# Interface mutations in a minibinder against a cupin domain-containing protein

A phenylalanine, the only aromatic residue of the site, lay among aliphatic and charged side chains on the strands of the target, a cupin domain-containing protein from Alphaproteobacteria. All structures and outcomes described here were computed from models of the interface, and none was measured.

Target sequence, possibly a single domain of the protein: MTMSDTTNLVKPSERNYGLEHVAIGVDVRVSAQTFEGDQCVPWHRHTEITDTFFCLEGIGRIQIKGRSEDALVAVGERFDVTPGLEHRVSSADGKRCRMILVQGVGKADFIRGSQS

Starting 89-residue minibinder: MSIYGFPIRDEKGKVVGLLLIIRRKKGGKDKYQAVAFIKYKGKNLVIVIKKEILEKILKKVRKKKPKSEEELAEELAKEIEKYIKKLLK

Predicted starting complex, target first:
């Protein structure tokens, strides 16, 4: 069994959503993420990398700490989360959604937010 | 780094996938990667365009002398989509 022990994603043991690694490199990472029900990437931030999301199925929801309105990402749409912004990713309505995450250049970290 | 996303459409115009083109600069040169996510015959496929194929297509596109990074990405996407559809036939 090969566990992805990347520092830019939730640990496999804590992951409750579907994850498929597409490309892993020093300066770009691409993964497919599938969410339904209450599944999510929990509140977190990255110090240097930008998260770029594309939606392929359903509608994704990206919550950003401090913002009153969530970003809803429908099929064919894109949304970027710049470094430092604490965010949470899930399905907009609990129905299955499939998101592509591209993570760019920079220190590949995953800093969990407070669970307030 | 620049990331371009192009919808892949079927004959009826319905979006059936997404083609990602990723541009990075390394040592003063542009390096490209391309990945297609496509629903085909009820299955979700992930197609990573081989470096050799992408380089051949890139040479063809550069001969057209695109006027911007955006135009180059658009022309590259057109050629990659042709390749993918031929591959799936």
């Amino acid at each position: 069994m090969t566990m992805s022990d990347t520092t830019n994603l939730v640990k496999p043991s804590e992951r409750n959503y579907g994850l498929e690694h597409v490309a892993i490199g020093v300066d770009v990472r691409v993964s497919a993420q599938t969410f339904e029900g209450d599944q999510c990437v929990p509140w977190h931030r990255h110090t240097e990398i930008t998260d770029t999301f594309f939606c392929l199925e359903g509608i994704g929801r990206i919550q950003i700490k401090g913002r009153s309105e969530d970003a809803l990402v429908a099929v064919g749409e894109r949304f970027d989360v710049t470094p430092g912004l604490e965010h949470r990713v899930s399905s907009a309505d609990g129905k299955r959604c499939r998101m592509i995450l591209v993570q760019g250049v920079g220190k590949a970290d995953f800093i969990r937010g407070s669970q307030s | 780094m620049s990331i371009y996303g192009f919808p892949i459409r079927d004959e009826k115009g319905k979006v059936v996938g997404l083609l990602l083109i990723i541009r990075r600069k390394k040592g003063g040169k542009d390096k490209y990667q391309a990945v297609a996510f496509i629903k085909y015959k009820g299955k979700n496929l992930v197609i990573v365009i081989k470096k050799e194929i992408l380089e051949k297509i890139l040479k063809k596109v550069r001969k057209k002398k695109p006027k911007s990074e955006e135009e180059l990405a658009e022309e590259l996407a057109k050629e990659i989509e042709k390749y993918i559809k031929k591959l799936l036939k």

In the starting model, binder I3, L18 and L20 gathered around that phenylalanine, target F54. Binder F37 rested on target V22, L56 and I100, and binder R24 formed a salt bridge with target D27. A script made each candidate by mutating the baseline, meaning the best design up to that point.

## 1. L to V at position 18

Carrying L to V at position 18, the binder was predicted to bind far worse than the baseline. The leucine, on the binder's second strand, had contacted target F54 and L56, whereas the mutant could not be placed reliably on the target. Valine is shorter and branches nearer the backbone, so it may have failed to reach this hydrophobic pair.

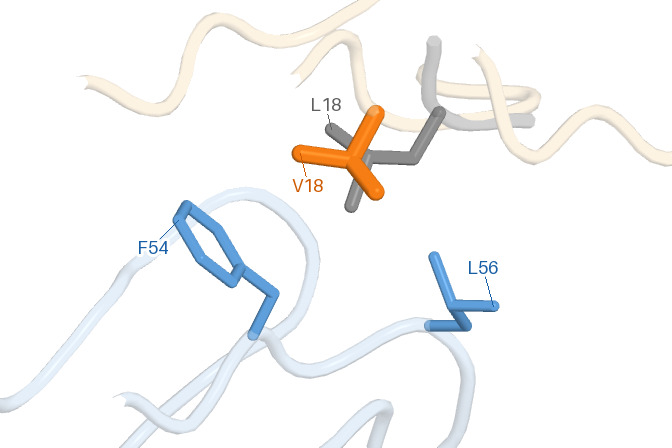
L to V at position 18, with the old side chain in gray, the new one in orange, and target F54 and L56 in blue. Each close-up shows one of several predicted models, with close polar atoms joined by dashes; some don't hold up in repeat predictions, and the text doesn't count them.

## 2. Mutations at positions 18, 20 and 37

Relative to the baseline, L to F at position 18, L to V at position 20 and F to M at position 37 lowered predicted affinity. The original residues had together covered target V22, F54, L56 and I100. No dependable binding mode emerged even though all the replacements were hydrophobic, suggesting that shape also mattered.

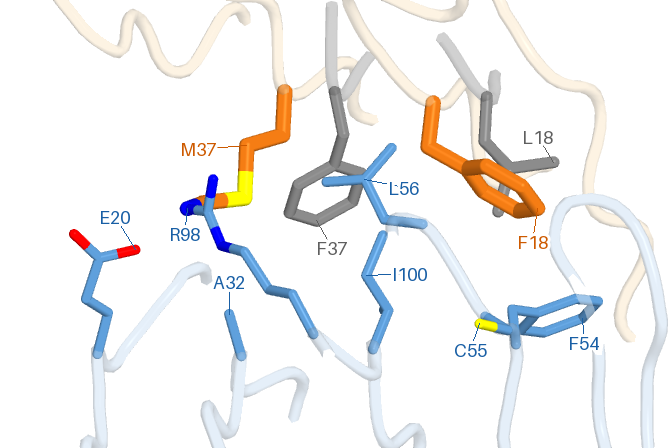
F to M at position 37 and L to F at position 18, with target A32, F54, L56 and I100.

## 3. L to H at position 20

L to H at position 20 amounted to a large downgrade in predicted binding. This second-strand leucine had rested against target F54, and the mutant's position on the target was uncertain. A polar imidazole needs hydrogen-bond partners when buried, which this nonpolar surface probably could not supply.

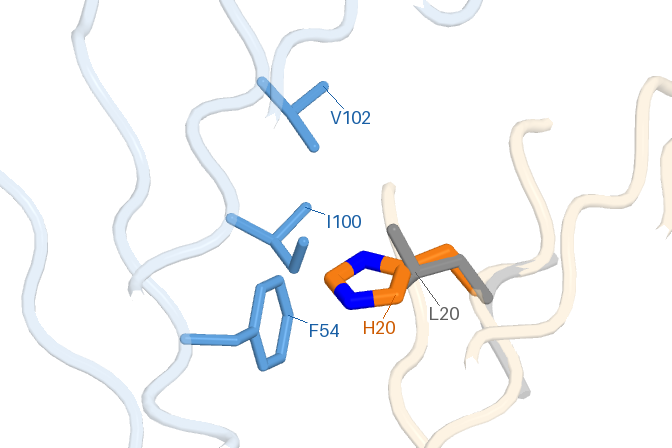
L to H at position 20, overlaid on the earlier design's pose, with target F54, I100 and V102.

## 4. Mutations at positions 3, 18 and 37

Our model estimated that I to Y at position 3, L to Y at position 18 and F to I at position 37 greatly diminished binding. Binder I3, on the first strand, had touched target T52, F54 and V102 and made a backbone hydrogen bond to target R78. No trustworthy complex was obtained. The tyrosines may have crowded F54, while isoleucine may have left some of the space occupied by binder F37 unfilled.

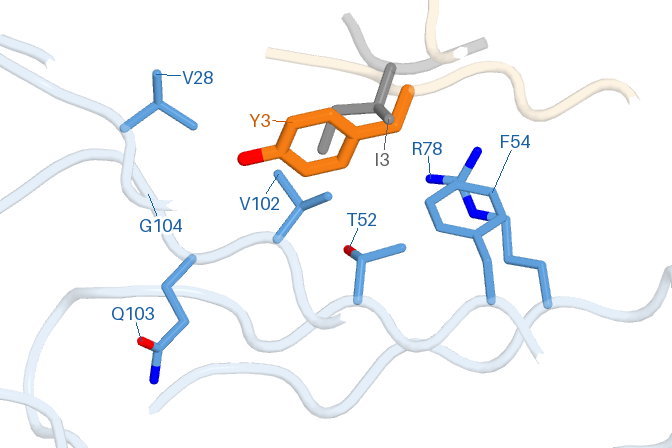
I to Y at position 3, with target T52, F54, R78 and V102.

## 5. N to Q at position 44

Carrying N to Q at position 44, the binder was expected to bind worse than the baseline. The asparagine, on the fourth strand, had lain against target R98. Glutamine keeps the amide but adds a methylene, possibly a poorer fit there, although the mutant complex was too uncertain to show a cause.

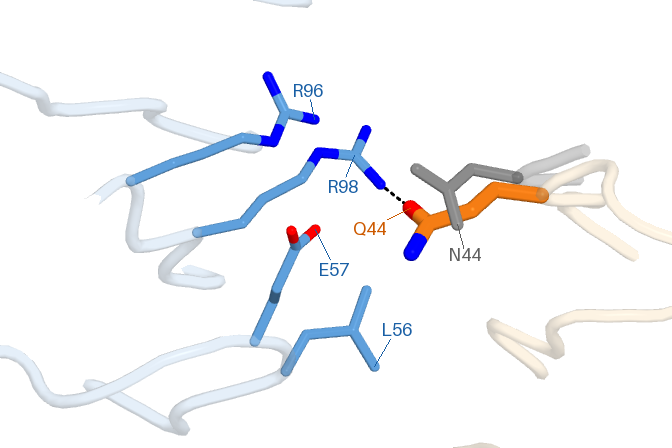
N to Q at position 44, with target E57, R96 and R98.

## 6. L to F at position 20

Against the baseline, L to F at position 20 sharply lowered computed affinity. The model could no longer settle the binder on the target. Because phenylalanine is nonpolar, polarity alone could not explain both this result and that of histidine. The space beside target F54 more likely suited leucine's shape better than a rigid ring.

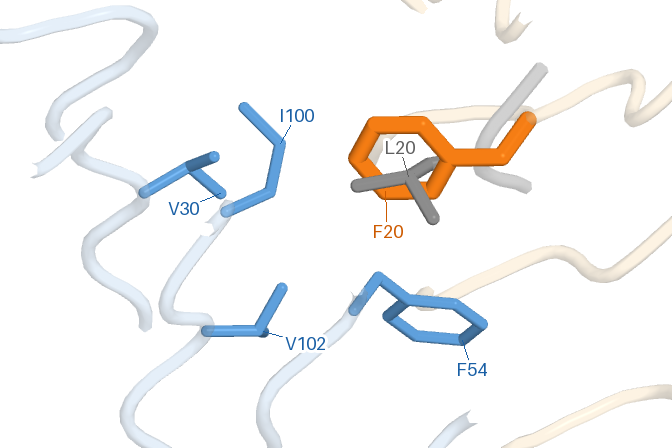
L to F at position 20, with target V30, F54, I100 and V102.

## 7. Mutations at positions 20, 24 and 26

L to W at position 20, R to N at position 24 and K to N at position 26 together represented a major predicted downgrade. The candidate had no reliable placement. Tryptophan put a still larger ring where leucine had met target F54, and asparagine removed the charge that had paired binder R24 with target D27. Either could have contributed, while binder K26 had held no stable contact to lose.

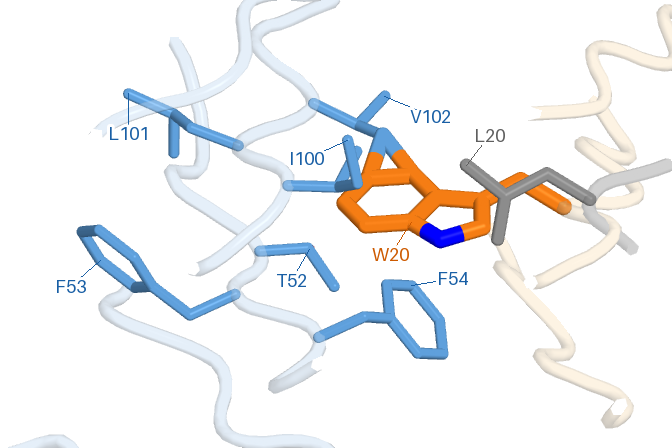
L to W at position 20, with target T52, F54, I100 and V102.

## 8. Mutations at positions 1, 22 and 35

Our model estimated that M to F at position 1, I to W at position 22 and V to L at position 35 left binding about unchanged. Binder F1 kept methionine's contacts with target V28 and G104 and added V105. Binder W22 still met target V28, and binder L35 still met target V22. Elsewhere, binder L18 reached target I100, while binder V46 lost target V22.

These positions apparently had room for larger hydrophobic side chains, at least in combination, but the bulk brought no net benefit. The starting design remained the baseline.

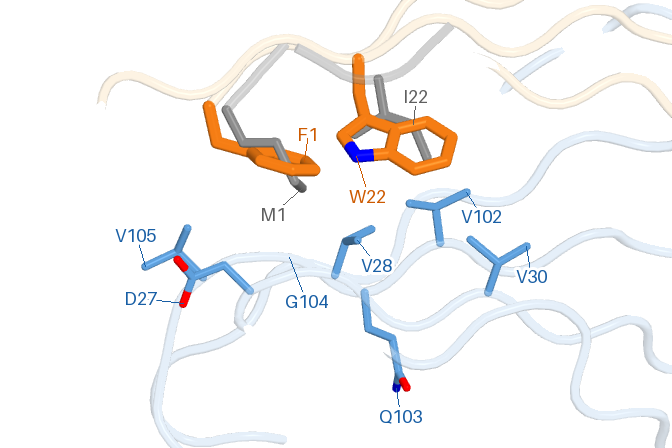
M to F at position 1 and I to W at position 22, with target V28, G104 and V105.

## 9. K to R at position 26

Carrying K to R at position 26, the binder was predicted to bind far better than the baseline. The lysine, on the second strand, had made no lasting contact, whereas arginine formed a salt bridge with target D27, the loop residue also paired with binder R24. Packing extended elsewhere too, with binder L18 reaching target I100 and binder F37 reaching target V30.

Since the charge was unchanged, the gain plausibly came from arginine's longer reach and its flat guanidinium group, which hydrogen-bonds well to a carboxylate. This candidate became the baseline.

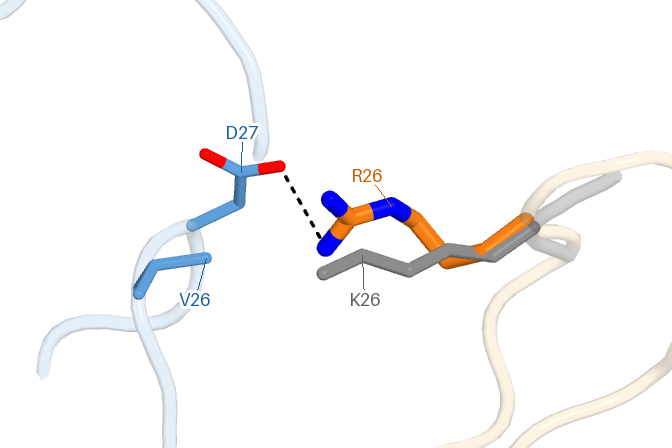
K to R at position 26, with target V26 and D27.

## 10. N to R at position 44

Relative to the new baseline, N to R at position 44 greatly lowered predicted affinity. Like asparagine, the arginine lay against target R98, but it brought a positive charge close to that residue's own. Binder F37 also lost its contact with target V30. Repulsion was a likely cause, perhaps compounded by length, given the earlier result with neutral glutamine.

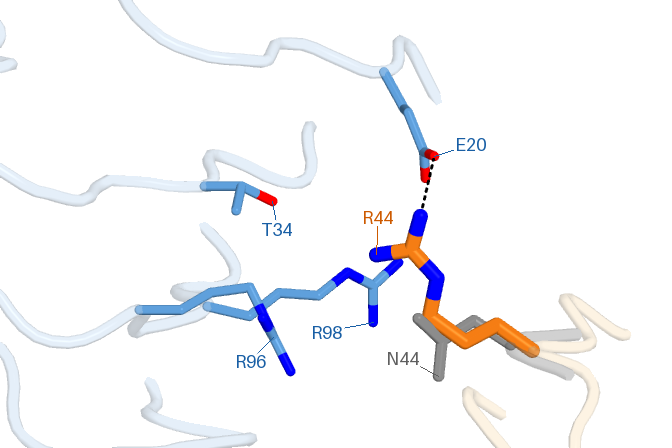
N to R at position 44, with target E20, R96 and R98.

## 11. I to M at position 22

I to M at position 22 was a large downgrade in modelled binding. Isoleucine had contacted target V28, whereas methionine met target I24 instead, and binder M1 lost target G104. Tryptophan had preserved the V28 contact in the neutral eighth candidate, so holding that contact may have mattered more than side-chain size.

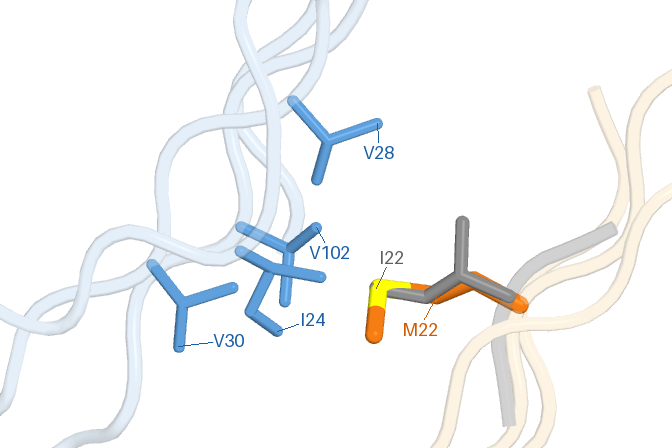
I to M at position 22, with target I24 and V28.

## 12. Mutations at positions 20, 24 and 37

Our model estimated that L to R at position 20, R to A at position 24 and F to I at position 37 severely diminished binding. The arrangement of the complex was unresolved. Possible causes, not separable here, were a charge introduced beside target F54, removal of binder R24's salt bridge with target D27, and reduced coverage of target V22, V30, L56 and I100.

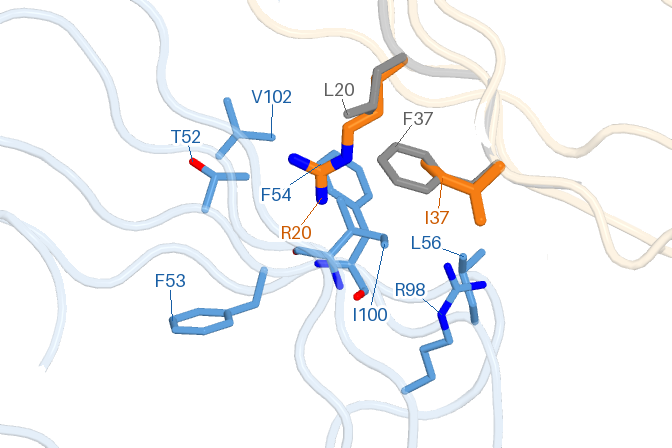
F to I at position 37 and L to R at position 20, overlaid on the earlier design's pose, with target F54, L56, I100 and V102.

## 13. Mutations at positions 1, 18 and 22

Carrying M to F at position 1, L to K at position 18 and I to V at position 22, the binder was predicted to bind far worse than the baseline. No convincing orientation was found. Lysine was a plausible culprit, since it placed a charge where leucine had met target F54, L56 and I100. The mutations facing target G104 and V28 could also have played a part.

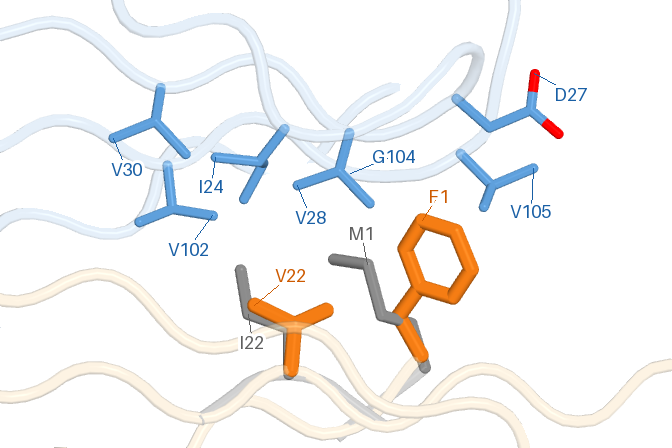
M to F at position 1 and I to V at position 22, overlaid on the earlier design's pose, with target V28, G104 and V105.

## 14. Mutations at positions 18, 26 and 44

Against the baseline, L to W at position 18, R to H at position 26 and N to F at position 44 lowered computed affinity. Binder W18 retained leucine's partners, added target G76 and E77, and hydrogen-bonded to the backbone of target C55. Binder F44 touched target A32 and L56 as well as R98. The shorter, mostly neutral histidine, however, lost the salt bridge with target D27, which may have outweighed the broader packing.

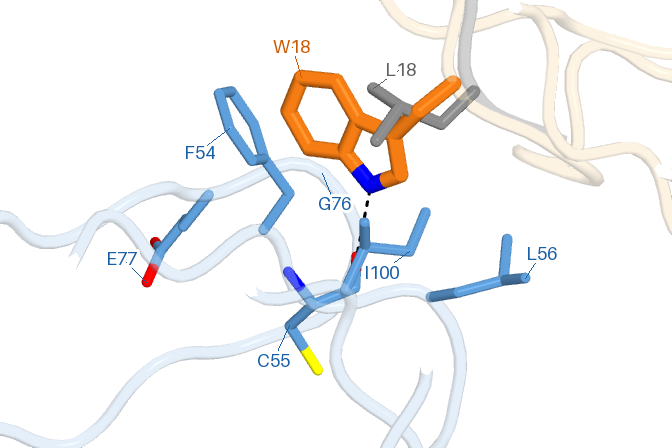
L to W at position 18, with target F54, C55, L56, G76, E77 and I100.

## 15. Mutations at positions 7, 31 and 86

P to L at position 7, K to V at position 31 and K to E at position 86 together amounted to an upgrade in predicted binding. None of the original residues had consistently touched the target, and of the replacements only L7 did, resting on target G76. Binder F37 additionally reached target A32, and binder K39 formed a salt bridge with target E57.

Positions 7 and 31 lay in strands, which generally disfavor proline and favor valine, so a better-ordered sheet may have helped. Position 86 lay in the second helix. No mutation could be credited alone, and all three entered the baseline.

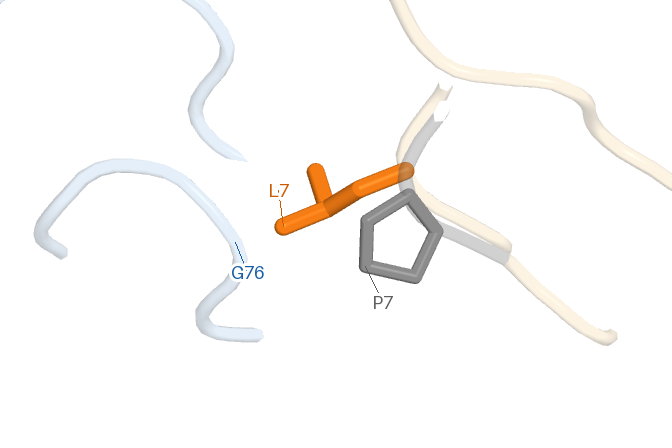
P to L at position 7, with target G76.

## 16. Mutations at positions 2, 3 and 44

Our model estimated that S to E at position 2, I to V at position 3 and N to R at position 44 diminished binding. Position 2 had no stable partner before or after. Binder V3 kept target F54, V102 and the backbone hydrogen bond to R78, but lost T52.

Binder R44 gained a salt bridge with target E57, yet gave up asparagine's hydrogen bond to target R98 and sat near the like charges of R96 and R98. Binder L18, Q33 and F37 also lost target L56, I24 and A32, respectively. Repulsion and thinner packing probably outweighed the new salt bridge, and the baseline was kept.

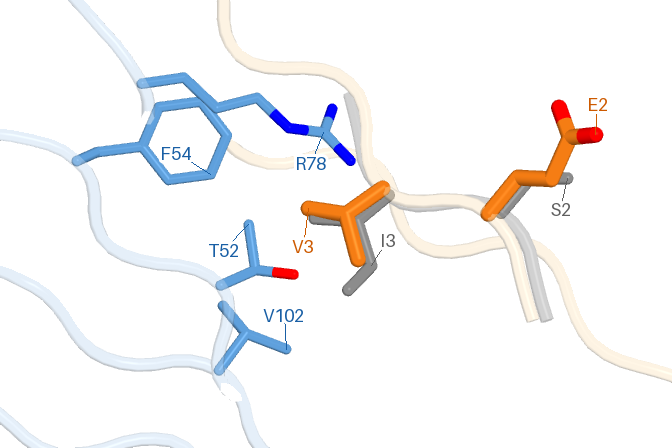
I to V at position 3 and S to E at position 2, with target T52, F54, R78 and V102.

## Final design and preferences of the site

The best design was candidate 15, predicted to bind far better than the start. It carried P to L at position 7, K to R at position 26, K to V at position 31 and K to E at position 86, and its interface was modelled with confidence.

Final sequence: MSIYGFLIRDEKGKVVGLLLIIRRKRGGKDVYQAVAFIKYKGKNLVIVIKKEILEKILKKVRKKKPKSEEELAEELAKEIEKYIKELLK

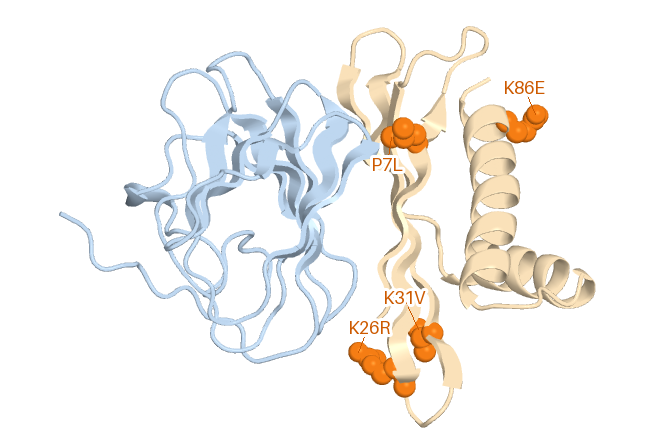
The final complex, with the target in pale blue, the binder in pale orange, and side chains differing from the start as orange spheres.

The predictions favored a closely fitted hydrophobic center, with binder I3, L18 and L20 around target F54 and binder F37 over target V22, V30, A32 and I100. Single mutations supported both leucines, whereas evidence for I3 and F37 came only from combinations. At the nearby target loop, the models favored arginines at binder positions 24 and 26 against D27, most clearly at 26, and a hydrophobic residue at binder position 22 that held target V28. The preferred design also set a small neutral amide, binder N44, against target R98, with binder K39 at target E57 and binder L7 at target G76.

The predictions argued against shortening binder L18, rings at position 20, methionine at position 22, and glutamine or arginine at position 44. Less directly, they also disfavored placing charges beside target F54 or trading a salt bridge with target D27 for extra hydrophobic contact.